User: A lysine in a loop of my target, a ribonuclease P protein component from Candidatus Woesebacteria, faces two helices of a 78-residue minibinder.

Target: MLPHRYSLAQEREFARVKKEGKTLQSESFGASFIYEGENIPSRFGFIVSNKISKLAVERNRIKRAMKEGVRGMLEKVDFGFLAVFFAKPTATKRTGEEITNEVKEVITKII

Starting binder: SEEIEELRRLYEKVMAAADPEMREILLAVIKDILANPEESEESEENREDMIYLSMYMGPKSELVERFIRLLRRVAREQ

A model of the two together, with the target as the first chain:
């Protein structure tokens, strides 16, 4: 659902967000982000460790829910953000809709 | 030995810096390393675990990275 051009794929971009980013914590995930300026397309990474769930279906469910939250907010975060969302164990106890709404709430705080 | 003592010191620092959810994940990673000390660090799972731990620990990620590297070395020496 979230277009691939918004994908954070390069290790150096992850490392940069880790080193320079600000982090907000939520119930189901943490989010680390940098704002780079309005002329740079946003890119987003989503991490669900197998330590959170050994079931690939569950990890994909959580990842899709986080991606949907970003997709639903793209008008507000289309440019300038380099952000990584990383799931917490509590994500396995939440519905996809609850996780999606959490992402939207976090995005409201970073804008 | 010096490695075991450094490992204990790093463990204490890492666990003190981690919140309860991070501690849960760290213990699971430690358990996997000790169960399979010969497993490649370059596997997709191990790479993802390190990215995850690094993002979660933020400014203290170097501490976690040093701890995990030393743990793997000690576990292989056995």
């Amino acid at each position: 659902m979230l277009p691939h051009r918004y994908s954070l794929a390069q290790e150096r971009e992850f490392a940069r967000v880790k080193k320079e980013g600000k982090t907000l914590q939520s119930e189901s995930f943490g989010a680390s982000f940098i704002y780079e300026g309005e002329n740079i397309p946003s890119r987003f990474g989503f991490i669900v460790s197998n330590k959170i769930s050994k079931l690939a279906v569950e990890r994909n469910r959580i990842k899709r829910a986080m991606k949907e939250g970003v997709r639903g907010m793209l008008e507000k975060v289309d440019f300038g953000f380099l952000a990584v969302f990383f799931a917490k164990p509590t994500a396995t106890k939440r519905t996809g809709e609850e996780i999606t709404n959490e992402v939207k709430e976090v995005i409201t705080k970073i804008i | 030995s010096e490695e075991i003592e450094e490992l204990r010191r790093l463990y204490e620092k890492v666990m003190a810096a981690a919140d309860p959810e991070m501690r849960e994940i760290l213990l699971a990673v430690i358990k996997d390393i000790l169960a399979n000390p010969e497993e490649s660090e370059e596997s997709e799972e191990n790479r993802e675990d390190m990215i995850y731990l690094s993002m979660y620990m933020g400014p203290k990620s170097e501490l976690v990275e040093r701890f995990i590297r030393l743990l793997r070395r000690v576990a292989r020496e056995q």

What surrounds that lysine?

Reply: It is the target's Lys51, which meets binder helices 2 and 3. The site also includes the target's Lys18, Lys54 and Lys88, and nonpolar residues such as Phe14, Phe86 and Pro89. All structures and binding changes here are computed predictions, unconfirmed by measurement. Each trial is compared with the baseline, the best design so far.

User: What do Val29Phe in helix 2 and Ser61Trp in helix 4 do?

Reply: They are predicted to be neutral, so the baseline stays. Phe29 rests against the target's Lys51 as valine does, while Trp61 only grazes the target's Lys18, which serine contacts. The binder's Glu45 also loses its salt bridge to Lys51.

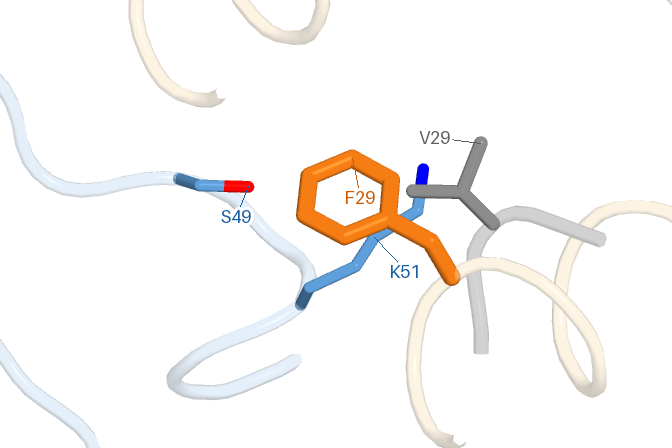
Val29Phe near the target's Ser49 and Lys51, with the old side chain gray, the new one orange and target residues blue. In every panel, a dashed line is a polar contact in that particular model; some don't hold up in repeat predictions, and the text doesn't count them.

User: And Ser54Tyr with Met55Trp, in helix 3?

Reply: The pair ranks lower and is dropped. In the baseline, both positions touch the target's Lys18, and Met55 also lies against its Val17, Val84 and Phe86. The mutant cannot be placed reliably, so crowding by the large rings is only a guess.

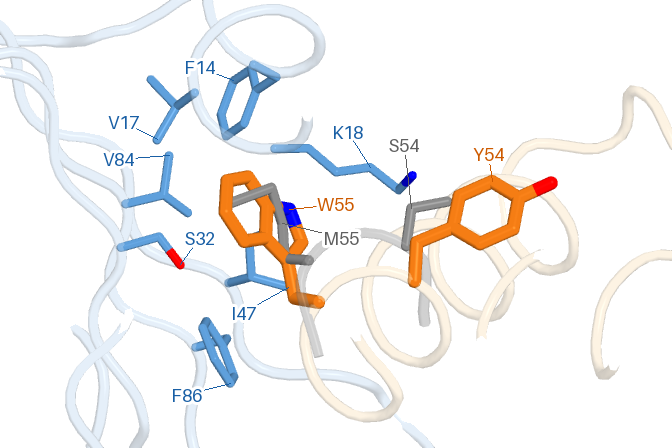
Ser54Tyr and Met55Trp with the target's Phe14, Val17, Lys18, Val84 and Phe86.

User: What about Glu21Asp in helix 2 with Ile51Tyr in helix 3?

Reply: This is a predicted gain and becomes the baseline. Asp21 stays against the target's Lys88 and Pro89, trading a Lys88 salt bridge for a hydrogen bond to Thr90. The binder's Ile51 touches only the target's Phe14, whereas Tyr51 also reaches its Lys18 and Ile47 and hydrogen-bonds to the Phe14 backbone. Either mutation could be responsible.

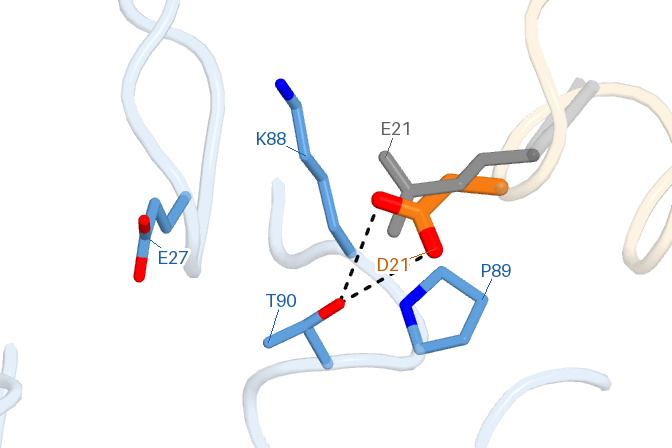
Glu21Asp beside the target's Lys88, Pro89 and Thr90.

User: How does Asp49Asn, in helix 3, fare?

Reply: It is predicted to be deleterious and is not kept. The binder's Asp49 forms a salt bridge with the target's Lys51, while Asn49 hydrogen-bonds to the target's Ser49 instead. The shapes are similar, so the missing charge is the likely cause.

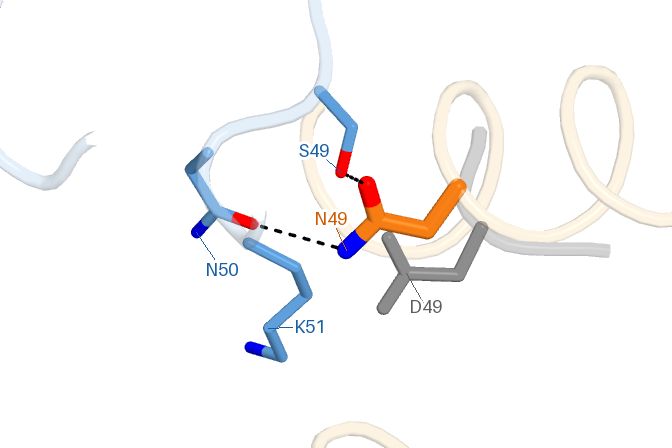
Asp49Asn with the target's Ser49, Asn50 and Lys51.

User: What happens with Glu24Val, Ile25Val and Val29Gln, all in helix 2?

Reply: They rank far higher, and all are carried forward. Val24 and Val25 sit on the target's Pro89, though position 25 gives up the target's Lys51 and Ile52. Gln29 keeps contact with Lys51. The binder's Asp21 gains a hydrogen bond to the target's Thr90 backbone, and the binder's Tyr56 backbone gains one to the target's Gln25, while the binder's Glu65 loses its salt bridge to Lys18. Compact nonpolar groups may suit the proline ring, but no single mutation can be credited.

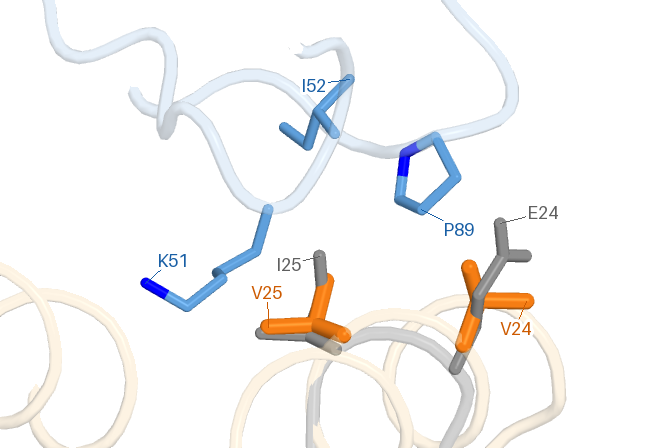
Glu24Val and Ile25Val near the target's Lys51, Ile52 and Pro89.

User: And Ala28Ser in helix 2 with Ser54Asp in helix 3?

Reply: The result is a predicted loss, leaving the baseline in place. Ser28 touches the target's Lys51 as alanine does, and Asp54 adds a salt bridge to the target's Lys18. However, the binder's Tyr56 loses its bond to Gln25. A new charge pair does not guarantee improvement.

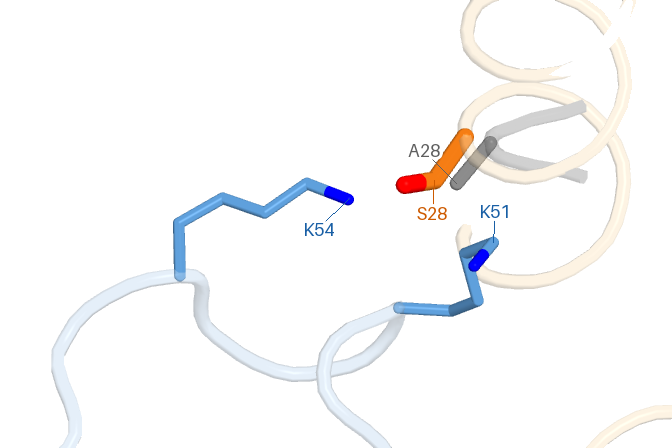
Ala28Ser beside the target's Lys51 and Lys54.

User: What does Ala28Glu do at that same helix 2 position?

Reply: This design is expected to be a stronger binder and becomes the baseline. The longer side chain reaches the target's Lys54 as well as Lys51, and the binder's Val25 regains contact with Lys51. Negative charge near these lysines plausibly helps, although Glu28 forms no modelled salt bridge.

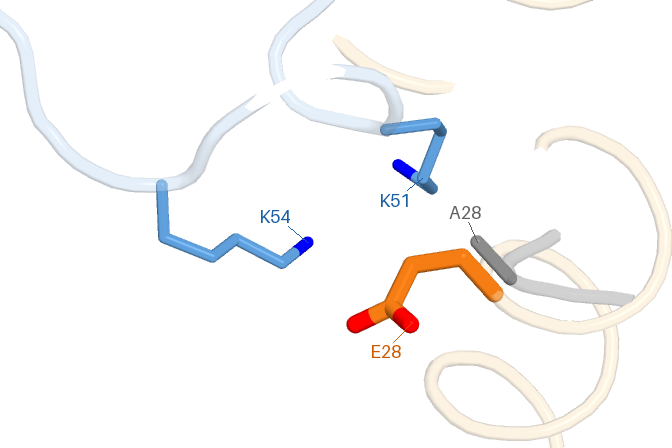
Ala28Glu beside the target's Lys51 and Lys54.

User: How about Glu48Gln, in helix 3?

Reply: It is predicted to be severely damaging and is discarded. Neither side chain has a lasting contact with the target. The binder's Tyr52 picks up the target's Ser49 and Ala87, while Tyr56 loses its bond to Gln25. These shifts hardly explain so large a drop, though weaker long-range attraction to the lysines might contribute.

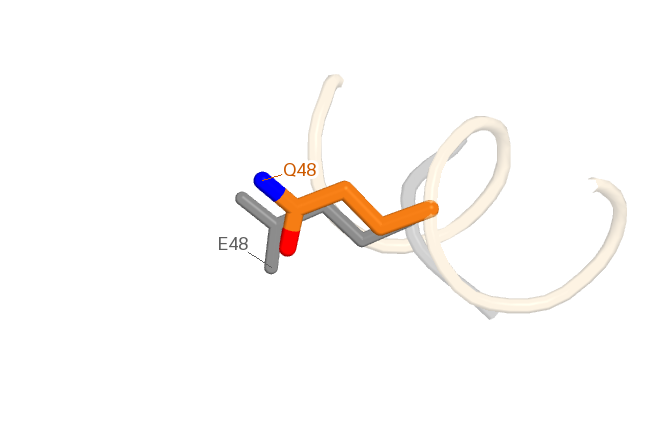
Glu48Gln, with no target residue close enough to draw.

User: And Glu48Gln together with Asp49Asn?

Reply: The pair ranks lower and is not kept. Gln48 now touches the target's Ile47, and Asn49 swaps the Lys51 salt bridge for a hydrogen bond to the target's Ser49. The binder's Gln29 gains a hydrogen bond to Lys51, but Glu45 loses its salt bridge there. The drop is milder than for Glu48Gln alone, so the effects do not simply add.

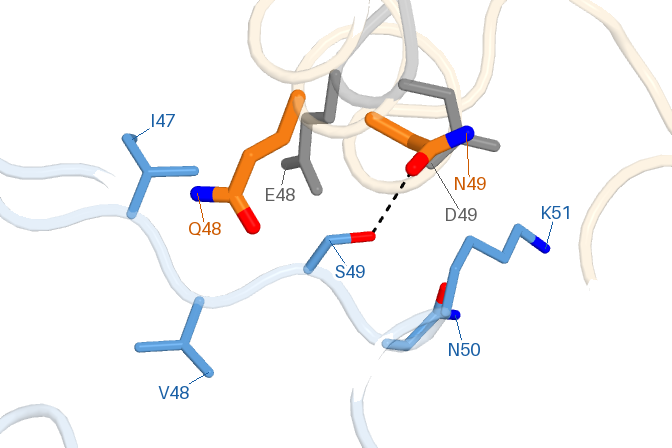
Glu48Gln and Asp49Asn with the target's Ile47, Ser49, Asn50 and Lys51.

User: What if Glu48Gln, Asp49Asn and Ser54Asp are combined?

Reply: That gives a large predicted loss, and the baseline holds. Asp54 pairs with the target's Lys18, but position 49 again loses its Lys51 salt bridge. The binder's Met55 leaves the target's Val84, and the bonds to Gln25 and the Thr90 backbone disappear. Since this fares worse than the preceding pair, aspartate seems unsuitable at binder position 54.

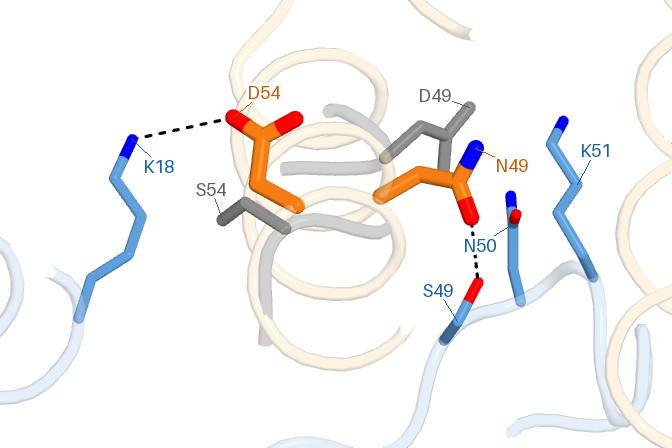
Asp49Asn and Ser54Asp with the target's Lys18, Ser49, Asn50 and Lys51.

User: What is the effect of Glu45Ile, in helix 3?

Reply: A weaker binder is expected, so it is set aside. Glu45 hydrogen-bonds to the target's Asn50 and forms a salt bridge with its Lys51. Isoleucine can do neither and only brushes Lys51, which suggests this spot needs a polar, preferably acidic group.

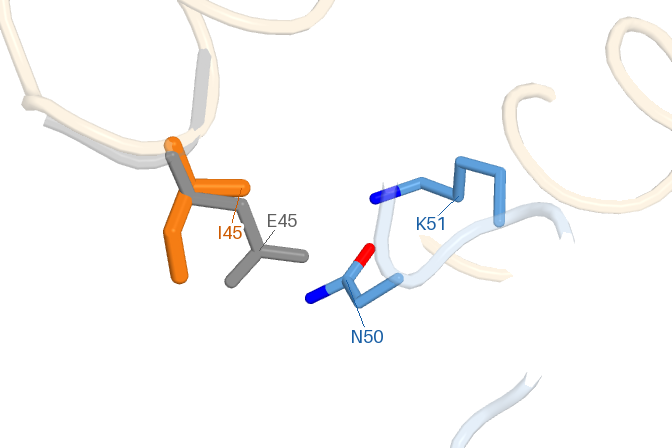
Glu45Ile near the target's Asn50 and Lys51.

User: And Asp32Asn in helix 2, with Glu45Asp and Tyr52Phe in helix 3?

Reply: They rank far lower and are dropped. No reliable arrangement emerges, so the new contacts are unknown. Asparagine removes the charge that pairs Asp32 with the target's Lys51 and Lys54, and aspartate shortens the reach of position 45. Phenylalanine lacks the hydroxyl that presumably bonds Tyr52 to the target's Ala87 backbone. Any of these could matter.

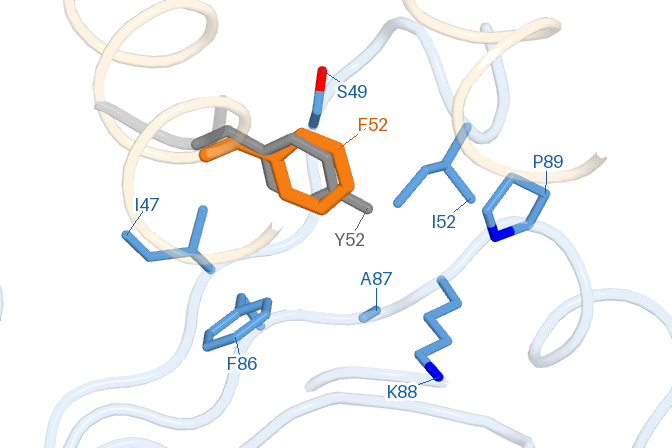
Tyr52Phe among the target's Ile47, Ser49, Ile52, Phe86 and Ala87.

User: How does Tyr56Met, in helix 3, compare?

Reply: It is predicted to be deleterious, so tyrosine stays. Methionine still lies against the target's Phe86 and Lys88, but the backbone bond to Gln25 goes, as does the bond from the binder's Asp21 to the Thr90 backbone. A flat, rigid ring may seat the helix better than a flexible chain.

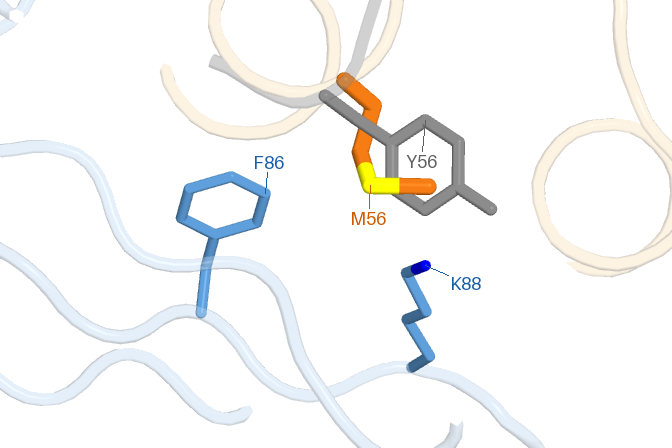
Tyr56Met beside the target's Phe86 and Lys88.

User: What about Glu28Ser in helix 2 with Asp49Asn in helix 3?

Reply: The predicted loss is large, and neither is kept. Ser28 no longer reaches the target's Lys54, and both position 49 and Glu45 lose their salt bridges to the target's Lys51. New hydrogen bonds, from Asn49 to the target's Ser49 and from Gln29 to Lys51, apparently cannot replace the charge.

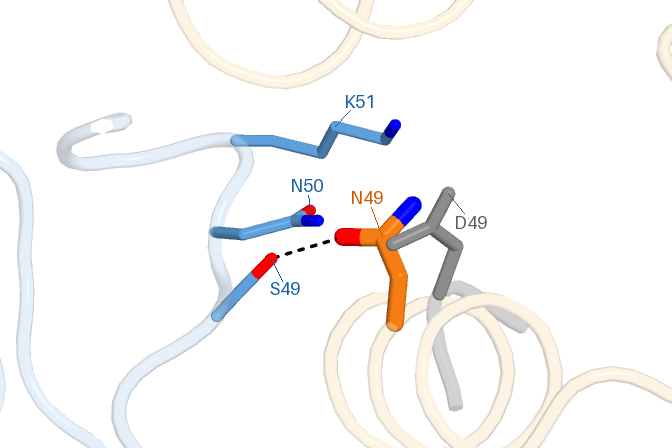
Asp49Asn near the target's Ser49, Asn50 and Lys51.

User: And Arg47Glu with Asp49Asn, both in helix 3?

Reply: This ranks lower, leaving the baseline unchanged. Arg47 only skims the target's Glu11, and Glu47 finds no stable partner. Position 49 and Glu45 again lose their salt bridges to the target's Lys51. The binder is more negative overall, so the placement of charge seems to matter more than the total.

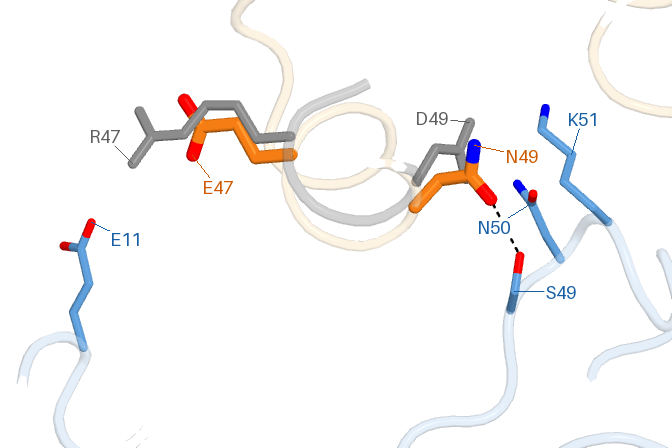
Arg47Glu and Asp49Asn with the target's Glu11, Ser49, Asn50 and Lys51.

User: What do Tyr52Ile and Tyr56Ile do in helix 3?

Reply: They are predicted to be highly damaging and are not adopted. The binder's Tyr52 rests on the target's Ile52 and Phe86 and bonds to its Ala87 backbone, whereas isoleucine touches its Ile47 and Ser49 instead. Ile56 keeps the target's Phe86 but loses Lys88 and Gln25, and the binder's Asp21 lets go of Thr90. Short, branched side chains probably cannot span this surface as the rings do.

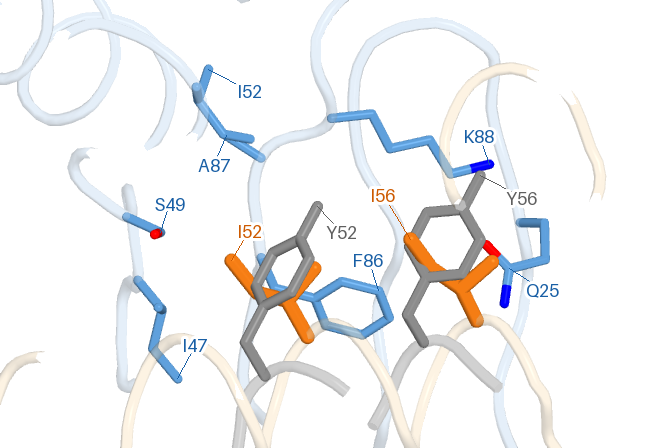
Tyr52Ile and Tyr56Ile with the target's Gln25, Ile47, Ile52, Phe86, Ala87 and Lys88.

User: Which design is best overall?

Reply: The one carrying Glu21Asp, Glu24Val, Ile25Val, Ala28Glu, Val29Gln and Ile51Tyr. It ranks far higher than the start, and its interface is predicted with confidence.

Final binder: SEEIEELRRLYEKVMAAADPDMRVVLLEQIKDILANPEESEESEENREDMYYLSMYMGPKSELVERFIRLLRRVAREQ

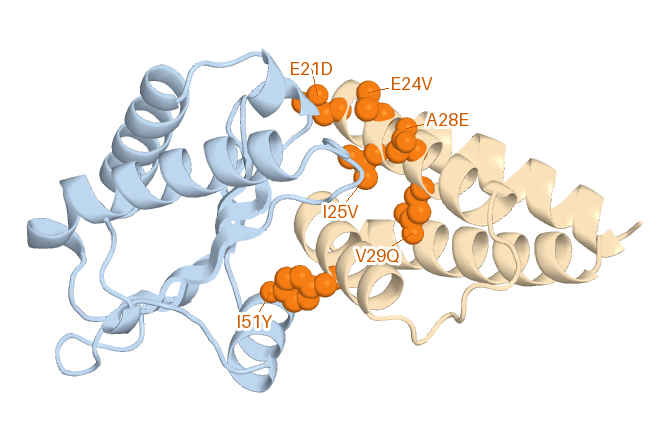
The final complex, with the target pale blue, the binder pale orange and side chains that differ from the start as orange spheres.

User: So what does this target want from a binder?

Reply: The predictions favor acidic side chains around the target's Lys51 and Lys54. Single mutations support the binder's Glu28, Glu45 and Asp49, and Asp32 pairs with both lysines, though it is never varied alone. Glu48 is also favored, for reasons its contacts leave unclear.

Over the target's Phe86, they favor the binder's Tyr52 and Tyr56, whose positions combine ring packing with hydrogen bonds, alongside the nonpolar Met55. The binder's Tyr51 covers the target's Phe14, Asp21 bonds to Thr90, Val24 and Val25 sit on Pro89, and Gln29 touches Lys51, although these mutations are supported only in groups.

The predictions argue against neutralizing those acids, replacing the tyrosines at binder positions 52 and 56 with aliphatic side chains, putting aspartate at 54, or placing large rings at 54 and 55 together.